Engineer: A strand tryptophan stands out in the site this binder covers on the target, a DUF4258 domain-containing protein from Gammaproteobacteria. Here are the two chains I'm starting from.

Target sequence: MKKNNPQGTVVFTLSEYTARKIINDLAENHTDRIRWSKHIKERMLERGVTTGQVLALLKSKRSVFREGPYLEINGDWKFNIKGMAAGSIIELSVAIKNHNDNPTSILITVWVH

Starting binder, a 63-residue minibinder: QKLADQFTEEQIRQMRVNLNVVSLHLKYDSDILSPAARKSNESARAYLRDALKQIDEELAAAQ

Modelled complex:
């Protein structure tokens, strides 16, 4: 039984719609808040994926969610999106952290289908 | 009284998560709102930011 036993808390989930709006806005207007992990940079080089392709997928209003958004233990919202970018179908794993209504994304990895 | 004395740490963290989700939805879903609702939306977001800041400060002080 939980301490102070308040009446139940609900679990809110970040929607696919809002998650897409966030990454669209970041890629269109706030690229300084998009962080490129060492891992995604290595995968991009290995798999021939350009920065332009990644940004195009982030800007896409037609991207398809393959996983998530899920709440991670560290408080970030993680998801995978997939779509066409410059003739290739790529999939990105992304995390979003909100700070004072100015979310930051972390690009985790990419692969080519 | 500390937040931890009234609620479990898990409950406090969940409340913080929920407030952040609401804030993001208010910010990014505002284009579907009427003008009057947009004004209320901006006020609600300000209150949410203040509440989140207070919660973070209290959690930090309890460490």
């Amino acid at each position: 039984m939980k301490k102070n036993n308040p009446q139940g808390t609900v679990v809110f989930t970040l929607s696919e719609y809002t998650a897409r709006k966030i990454i669209n806005d970041l890629a269109e207007n706030h690229t300084d808040r998009i962080r490129w992990s060492k891992h995604i940079k290595e995968r991009m080089l290995e798999r021939g994926v350009t920065t332009g392709q990644v940004l195009a997928l982030l800007k896409s209003k037609r991207s398809v969610f393959r996983e998530g958004p899920y709440l991670e233990i560290n408080g970030d919202w993680k998801f995978n999106i997939k779509g066409m970018a410059a003739g290739s179908i790529i999939e990105l794993s992304v995390a979003i952290k909100n700070h004072n209504d100015n979310p930051t994304s972390i690009l985790i990895t990419v692969w080519v289908h | 009284q500390k937040l931890a004395d009234q609620f479990t740490e898990e409950q406090i963290r969940q409340m913080r998560v929920n407030l952040n989700v609401v804030s993001l939805h208010l910010k990014y879903d505002s284009d579907i709102l009427s003008p009057a609702a947009r004004k209320s939306n901006e006020s609600a977001r300000a209150y949410l930011r203040d509440a989140l800041k207070q919660i973070d400060e209290e959690l930090a002080a309890a460490q």

The tryptophan is the target's W77. What meets it, and what surrounds it?

Analyst: The binder's V21, on helix 1, packs on W77 and on the target's F12. Around them, the target offers a loop from K3 to L14, a helical stretch with Y17, K21, I22 and D25, and a second loop from N98 to P103. Helix 1 of the binder supplies most of the contacts, and R45 and R49 on helix 2 pair with the target's D101. The structures are computed, and each outcome is a forecast of how binding changes, not a measurement. I'll call the best design so far the reference.

Engineer: Round 1 makes two replacements on helix 1, Q14->N and H25->K. What is their impact on binding strength?

Analyst: Binding strength is predicted to increase, so both replacements are carried forward. Q14 packs on the target's V11, and N14 packs on T9 as well. H25 packs on S15 and T18 and hydrogen-bonds to T18, while K25 keeps only slight contact with T18. Elsewhere, the binder's K27 gains a hydrogen bond to N102, and Y28 loses its backbone hydrogen bond to K21. The two changes came together, so neither can be credited alone.

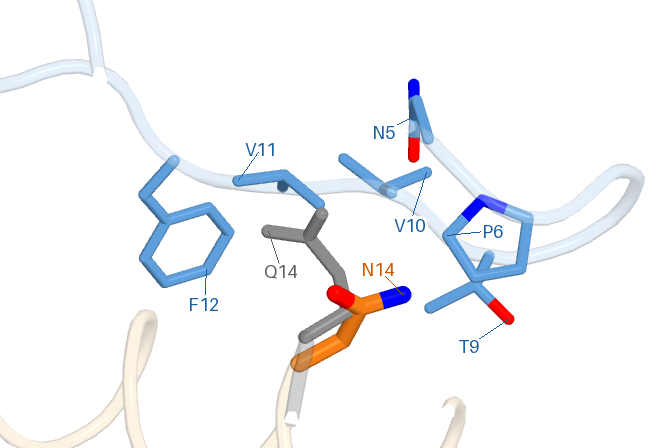
Close-up of Q14->N, with the old side chain gray, the new one orange and the target's N5, P6, T9, V10, V11 and F12 blue. The close-ups each come from a single predicted structure, whose polar contacts are dashed; the text goes by what most predictions agree on, which may be fewer bonds.

Engineer: Round 2 is D31->L, in the loop after helix 1. Does it give better affinity than the reference?

Analyst: No, much poorer affinity is predicted, and the reference stands. D31 only brushes the target's Y17 in this reference, though it forms a salt bridge with K21 in the starting design. With L31, the model finds no pose it can trust, so there are no new contacts to read. Losing a negative charge close to K21 is a likely reason.

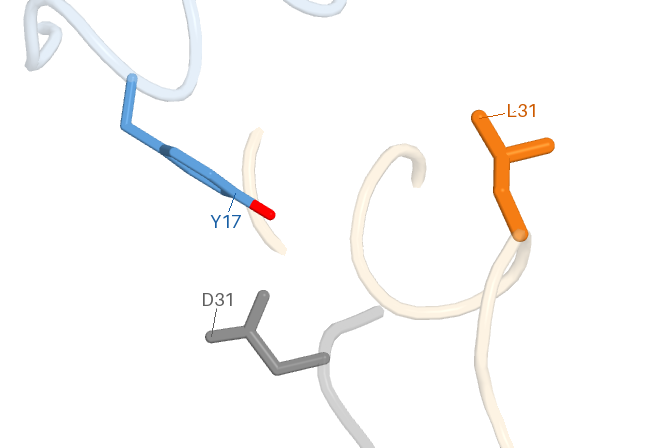
Close-up of D31->L, with the variant laid onto the earlier design's pose, beside the target's Y17.

Engineer: Round 3 is V21->Q, at the residue facing W77. Gain, loss or no real change?

Analyst: A large loss is predicted, and V21 stays. V21 packs on the target's F12 and W77, two aromatic side chains. Q21 leaves the model without a reliable pose. Probably a polar amide is a poor match for that greasy surface.

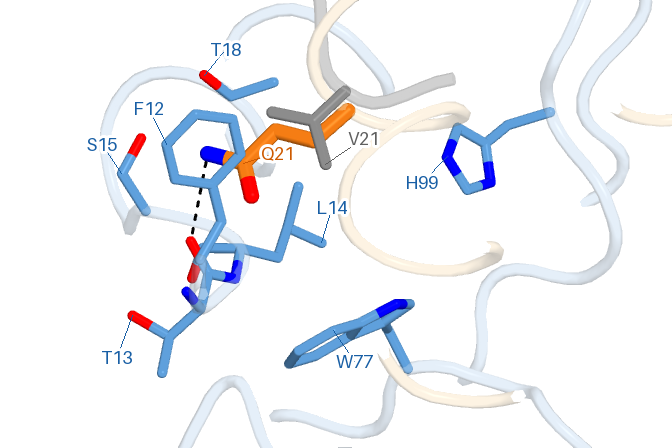
Close-up of V21->Q, with the target's F12, T13, L14, S15, T18, W77 and H99.

Engineer: Round 4 moves to helix 2, with R49->P. What is the impact on binding strength?

Analyst: Binding strength is predicted to fall sharply, so the replacement is dropped. R49 forms a salt bridge with the target's D101 and packs on N100 and D101. No dependable pose emerges for P49. Proline carries no charge to pair with D101 and tends to disrupt helices, which may explain the result.

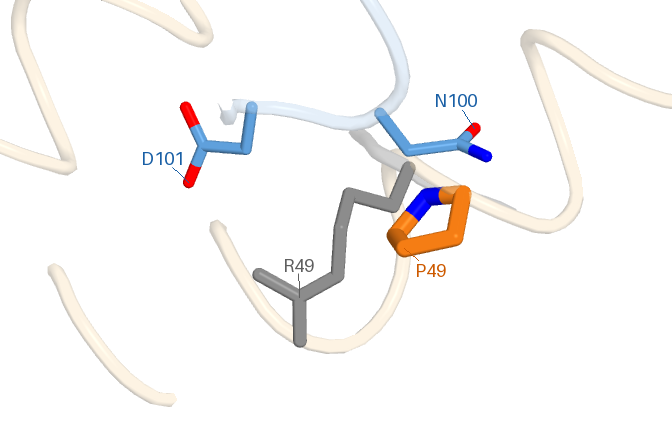
Close-up of R49->P, with the variant laid onto the earlier design's pose, beside the target's N100 and D101.

Engineer: Round 5 is K27->N, on helix 1. Is its affinity better than the reference's?

Analyst: No, far poorer affinity is predicted, and K27 is kept. Its side chain hydrogen-bonds to the backbone of the target's D101 and to N102. With N27, the predicted complex is too uncertain to show what replaces those bonds. Asparagine is shorter and uncharged, so it may not serve the same loop.

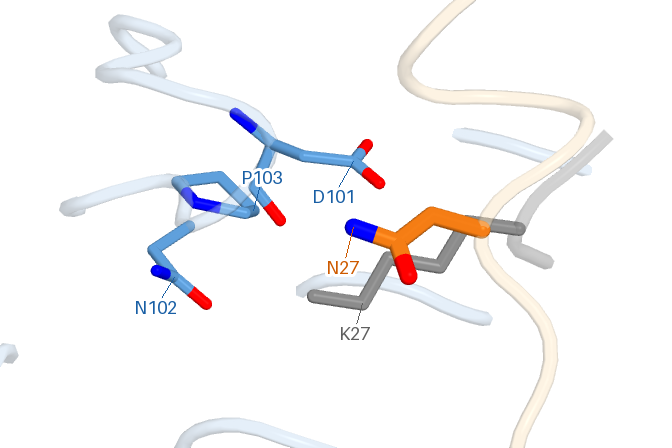
Close-up of K27->N, with the variant laid onto the earlier design's pose, beside the target's D101, N102 and P103.

Engineer: Round 6 pairs N14->V with Y28->I, both on helix 1. Gain, loss or no real change?

Analyst: A large loss is expected from the model, and neither replacement is kept. N14 packs on the target's T9 and V11. Y28 packs on K21, I22, D25 and P103 and hydrogen-bonds to D25. The pair yields no trustworthy pose. Isoleucine can't make that side-chain hydrogen bond, but this round can't separate its effect from that of V14.

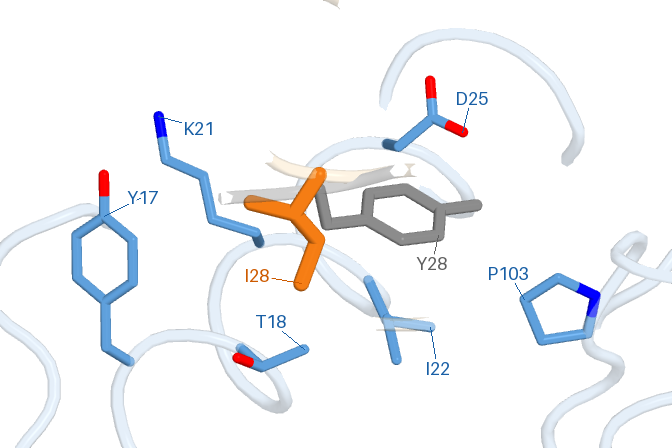
Close-up of Y28->I, with the variant laid onto the earlier design's pose, beside the target's Y17, T18, K21, I22, D25 and P103.

Engineer: Round 7 is M15->L, one greasy residue for another on helix 1. What happens to binding strength?

Analyst: Binding strength is predicted to increase greatly, and L15 joins the reference. M15 has no steady contact with the target, whereas L15 packs on G8 and T9. The whole pose shifts. The binder's F7 now packs on P6 and T9, and N18 adds a hydrogen bond to the backbone of G8. In exchange, S23 and R45 lose their contacts with D101, and K27 loses its bond to N102. The new packing along the target's first loop may outweigh those polar losses.

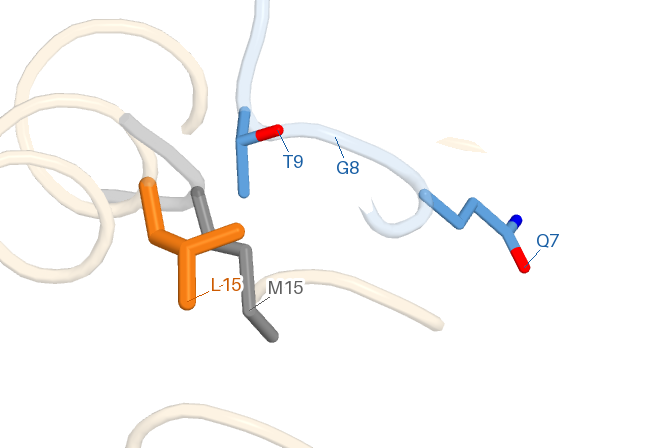
Close-up of M15->L, with the target's Q7, G8 and T9.

Engineer: Round 8 combines Q11->D on helix 1 with Q54->L on helix 2. Better affinity than the new reference?

Analyst: No, much poorer affinity is predicted, and both are dropped. Q11 packs on the target's P6 and T9, but D11 holds no steady contact. The pose shifts again: F7 loses P6 and T9, and N14 loses its hydrogen bond to the backbone of T9. Bonds from S23 and R45 to D101 and from K27 to N102 return, without rescuing the prediction. Residue 54 touches nothing before or after, which points towards D11 without proving it.

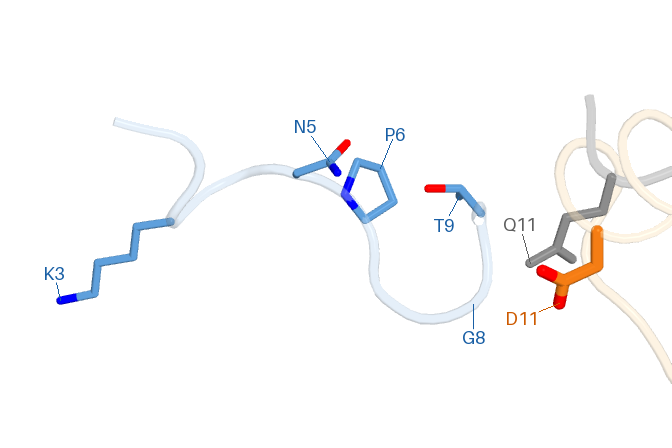
Close-up of Q11->D, with the target's K3, N5, P6, G8 and T9.

Engineer: Round 9 is F7->Y, in the loop before helix 1. Gain, loss or no real change?

Analyst: No real change is predicted, so F7 stays. Both F7 and Y7 pack on the target's P6 and T9. The aromatic ring is common to both, and the added hydroxyl picks up no listed contact.

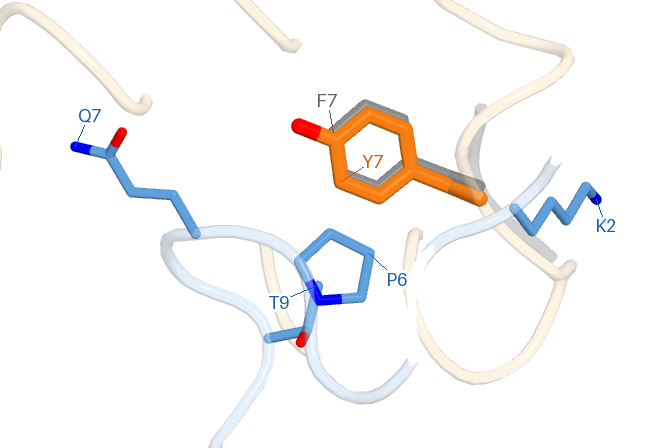
Close-up of F7->Y, with the target's K2, P6, Q7 and T9.

Engineer: Round 10 joins L24->F on helix 1 with S43->A on helix 2. What is the impact on binding strength?

Analyst: Binding strength is predicted to be about unchanged, and the reference stays as it was. L24 packs on the target's I22 and P103; F24 reaches I96 and N98 too. V17 also gains packing on W77, and S23 a hydrogen bond to D101. Residue 43 has no steady contact either way. The contacts don't show why these additions bring no benefit.

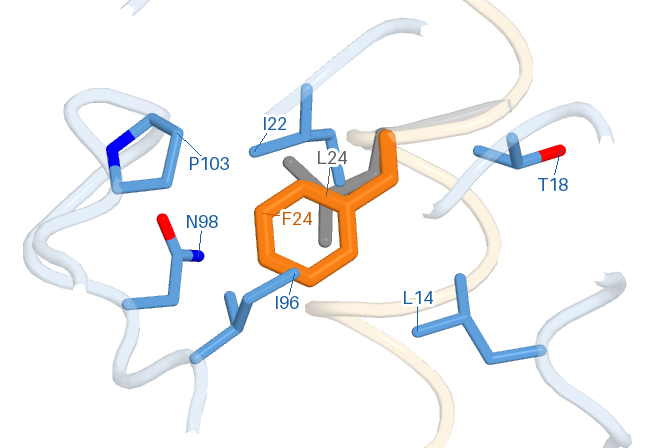
Close-up of L24->F, with the target's L14, T18, I22, I96, N98 and P103.

Engineer: Round 11 puts Q11->D together with N18->A, both on helix 1. Does affinity improve on the reference?

Analyst: No, far poorer affinity is predicted, and neither is adopted. The side chain of N18 hydrogen-bonds to the backbone of the target's G8, V10 and F12. A18 can't, and packs only on F12. D11 again lacks steady contact, the pose shifts, and F7 comes away from P6 and T9. Losing N18's hydrogen bonds probably hurts, but its share can't be separated from that of D11.

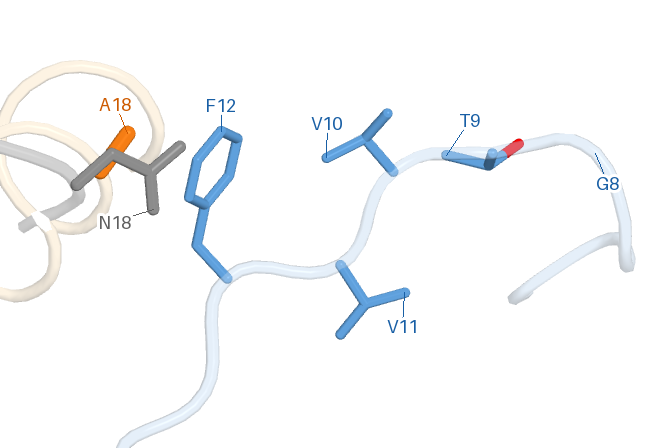
Close-up of N18->A, with the target's G8, T9, V10, V11 and F12.

Engineer: Round 12 returns to the loop after helix 1 with D31->I. Gain, loss or no real change?

Analyst: A loss is predicted, and D31 is retained. In this reference, D31 forms a salt bridge with the target's K21 and a hydrogen bond to Y17. I31 has no steady contact, and the neighbouring Y28 loses its backbone hydrogen bond to K21. An uncharged, greasy side chain can't replace the salt bridge, which likely accounts for the drop.

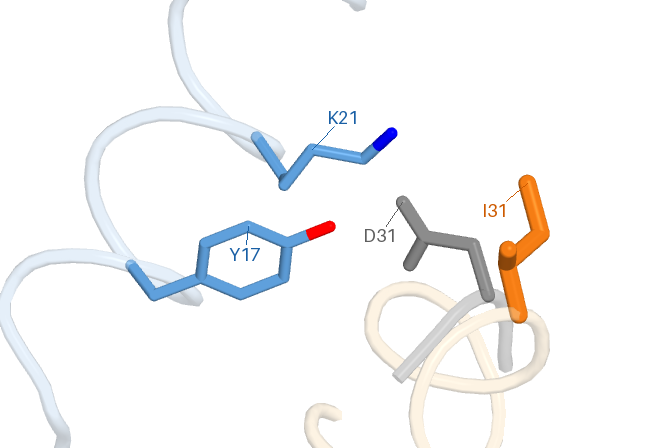
Close-up of D31->I, with the target's Y17 and K21.

Engineer: Round 13 is K2->L, near the start of the binder. What does it do to binding strength?

Analyst: Binding strength is predicted to be essentially unaffected, and K2 stays. Neither K2 nor L2 makes steady contact with the target, which fits the flat result.

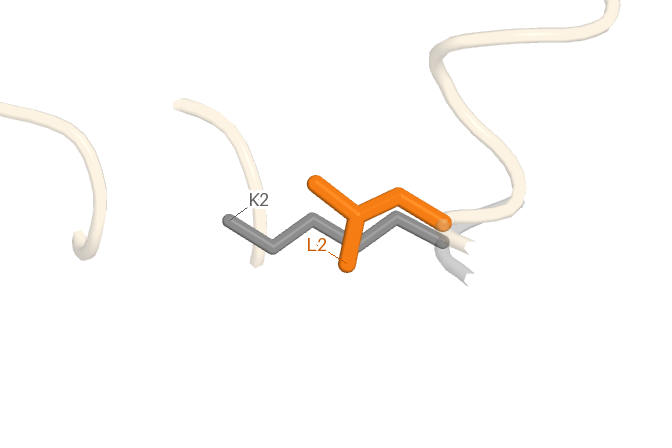
Close-up of K2->L, with no target residue close enough to be drawn.

Engineer: Round 14 combines N20->Q and Y28->T on helix 1. Is affinity better than the reference's?

Analyst: No, much poorer affinity is predicted, and both are rejected. N20 hydrogen-bonds to the target's N98 and packs on it. Y28 packs on K21, I22, D25 and P103 and hydrogen-bonds to D25. The model offers no pose worth reading for the pair. Threonine lacks the aromatic ring, a plausible handicap, but the blame can't be divided.

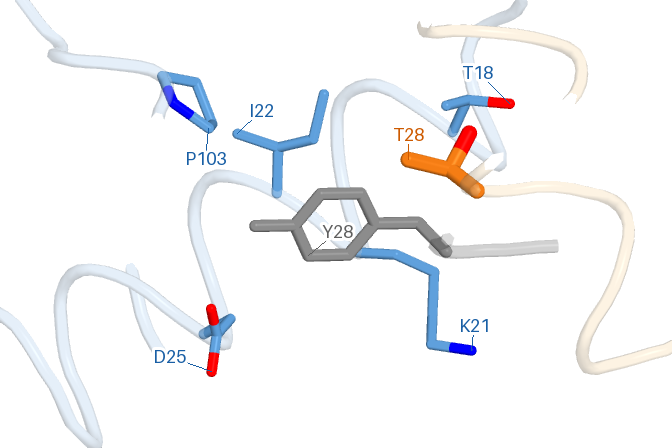
Close-up of Y28->T, with the variant laid onto the earlier design's pose, beside the target's T18, K21, I22, D25 and P103.

Engineer: Round 15 tests that position alone, with Y28->V. Gain, loss or no real change?

Analyst: A large loss is predicted, and Y28 stays. V28 keeps the backbone hydrogen bond to the target's K21 and packs on T18, K21 and I22. It loses the side-chain hydrogen bond to D25 and the packing on D25 and P103. Farther off, F7 gives up P6 and T9 for N5. Valine's smaller side chain, with no hydroxyl, is a likely cause.

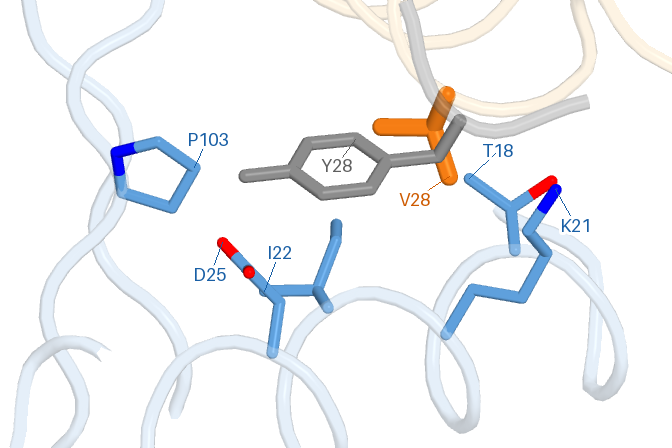
Close-up of Y28->V, with the target's T18, K21, I22, D25 and P103.

Engineer: Round 16 tries a larger greasy residue there, Y28->L. What is the impact on binding strength?

Analyst: Binding strength is predicted to drop sharply, so the tyrosine remains. L28 gives no confident placement, and its contacts can't be compared. Like valine, leucine has neither a ring nor a hydroxyl to replace what Y28 brings to I22, P103 and D25.

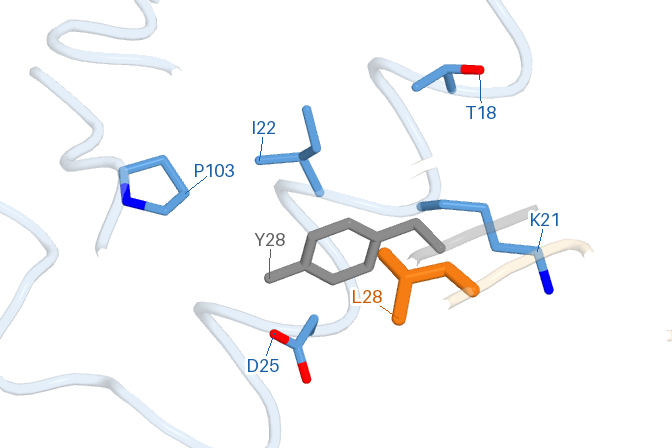
Close-up of Y28->L, with the target's T18, K21, I22, D25 and P103.

Engineer: Round 17 is L15->I, on helix 1. Does it give better affinity than the reference?

Analyst: No, far poorer affinity is predicted, and L15 is kept. L15 packs on the target's G8 and T9; I15 has no steady contact. F7 loses P6 and T9, and Q11 loses P6. K27 and R45 regain bonds to N102 and D101, yet the prediction still falls. The two side chains are equally greasy and similar in size, so shape probably matters here.

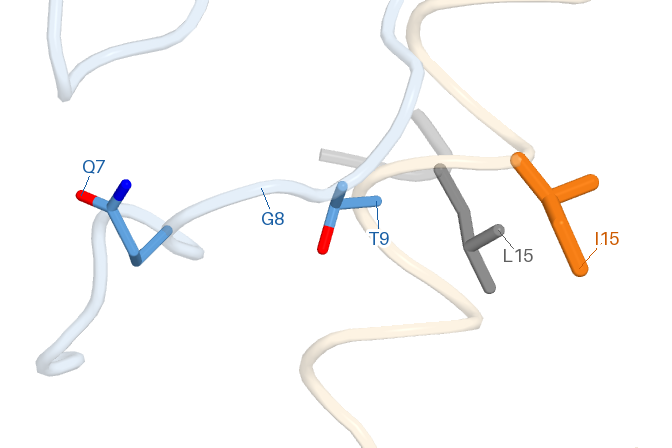
Close-up of L15->I, with the target's Q7, G8 and T9.

Engineer: Round 18 is I32->M, in the loop beside D31. Gain, loss or no real change?

Analyst: A loss is predicted, and I32 stays. Both I32 and M32 pack on the target's Y17, so the contacts don't explain the drop.

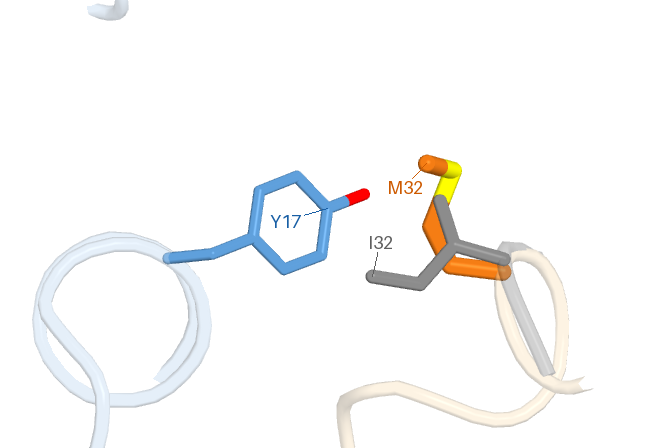
Close-up of I32->M, with the target's Y17.

Engineer: Round 19 pairs Q11->M on helix 1 with D31->N in the loop. What happens to binding strength?

Analyst: Binding strength is predicted to decrease, and neither replacement is carried forward. M11 packs on the target's Q7 and G8 instead of P6 and T9. N31 barely reaches Y17 and K21, where D31 had a hydrogen bond and a salt bridge. The pose shifts, and N14's contacts move from T9 to G8. Asparagine's missing charge may contribute, but the two changes can't be told apart.

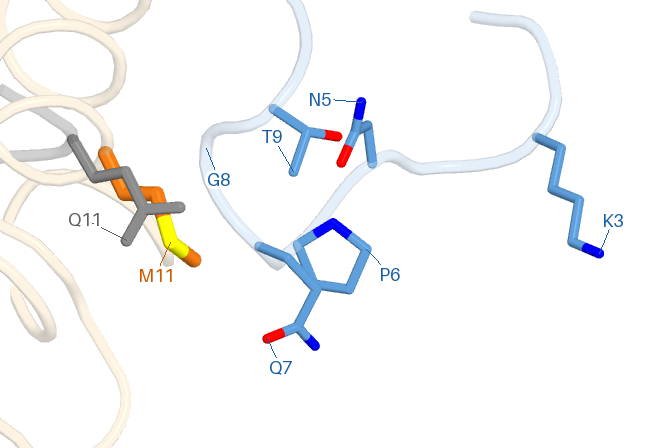
Close-up of Q11->M, with the target's K3, N5, P6, Q7, G8 and T9.

Engineer: Which design finishes as the best?

Analyst: The reference set in round 7. It carries Q14->N, H25->K and M15->L, and is predicted to bind far better than the starting design.

Final binder: QKLADQFTEEQIRNLRVNLNVVSLKLKYDSDILSPAARKSNESARAYLRDALKQIDEELAAAQ

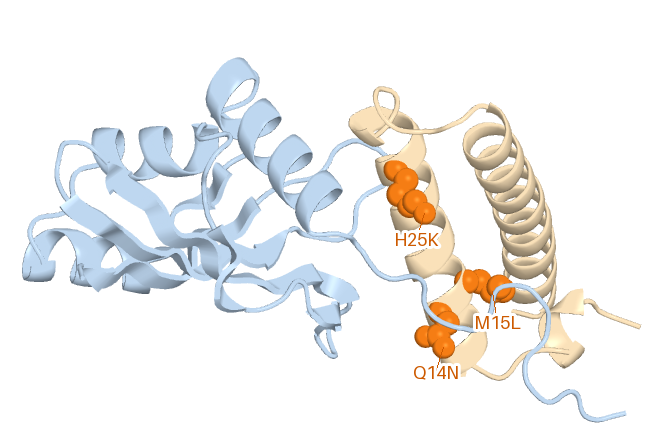
The whole final complex, with the target pale blue, the binder pale orange and the side chains that differ from the start as orange spheres.

Engineer: So what does this target want from a binder?

Analyst: The predictions favor a helix whose side chains each suit a different patch.

Against the target's K21, I22, D25 and P103, they favor tyrosine at 28. Valine and leucine each fail there alone, and isoleucine and threonine fail in pairs. Against F12 and W77, they favor a greasy residue such as V21 and disfavor glutamine.

Along the first loop, leucine at 15 does better than methionine or isoleucine. An aromatic at 7 suits P6 and T9, whether phenylalanine or tyrosine. N18 appears valuable for its bonds to the loop's backbone, and Q11 for its packing, though both were tested only in pairs. N14 is compatible with the best design, but its own contribution is unknown.

Near K21 and Y17, keep the negative charge of D31: leucine and isoleucine both do worse alone, and asparagine does worse alongside M11. I32 is preferred to methionine, for reasons the contacts don't reveal.

At D101, K27 is favored over asparagine. R49 was favored over proline before the pose shifted, but it isn't among the final contacts, so its present weight is uncertain.

Avoid greasy residues at 31, polar ones against W77, and loss of the ring at 28. Position 2 looks free to vary, and 24 seems to accept leucine or phenylalanine, the latter tested only with A43. More contacts alone don't guarantee a better prediction.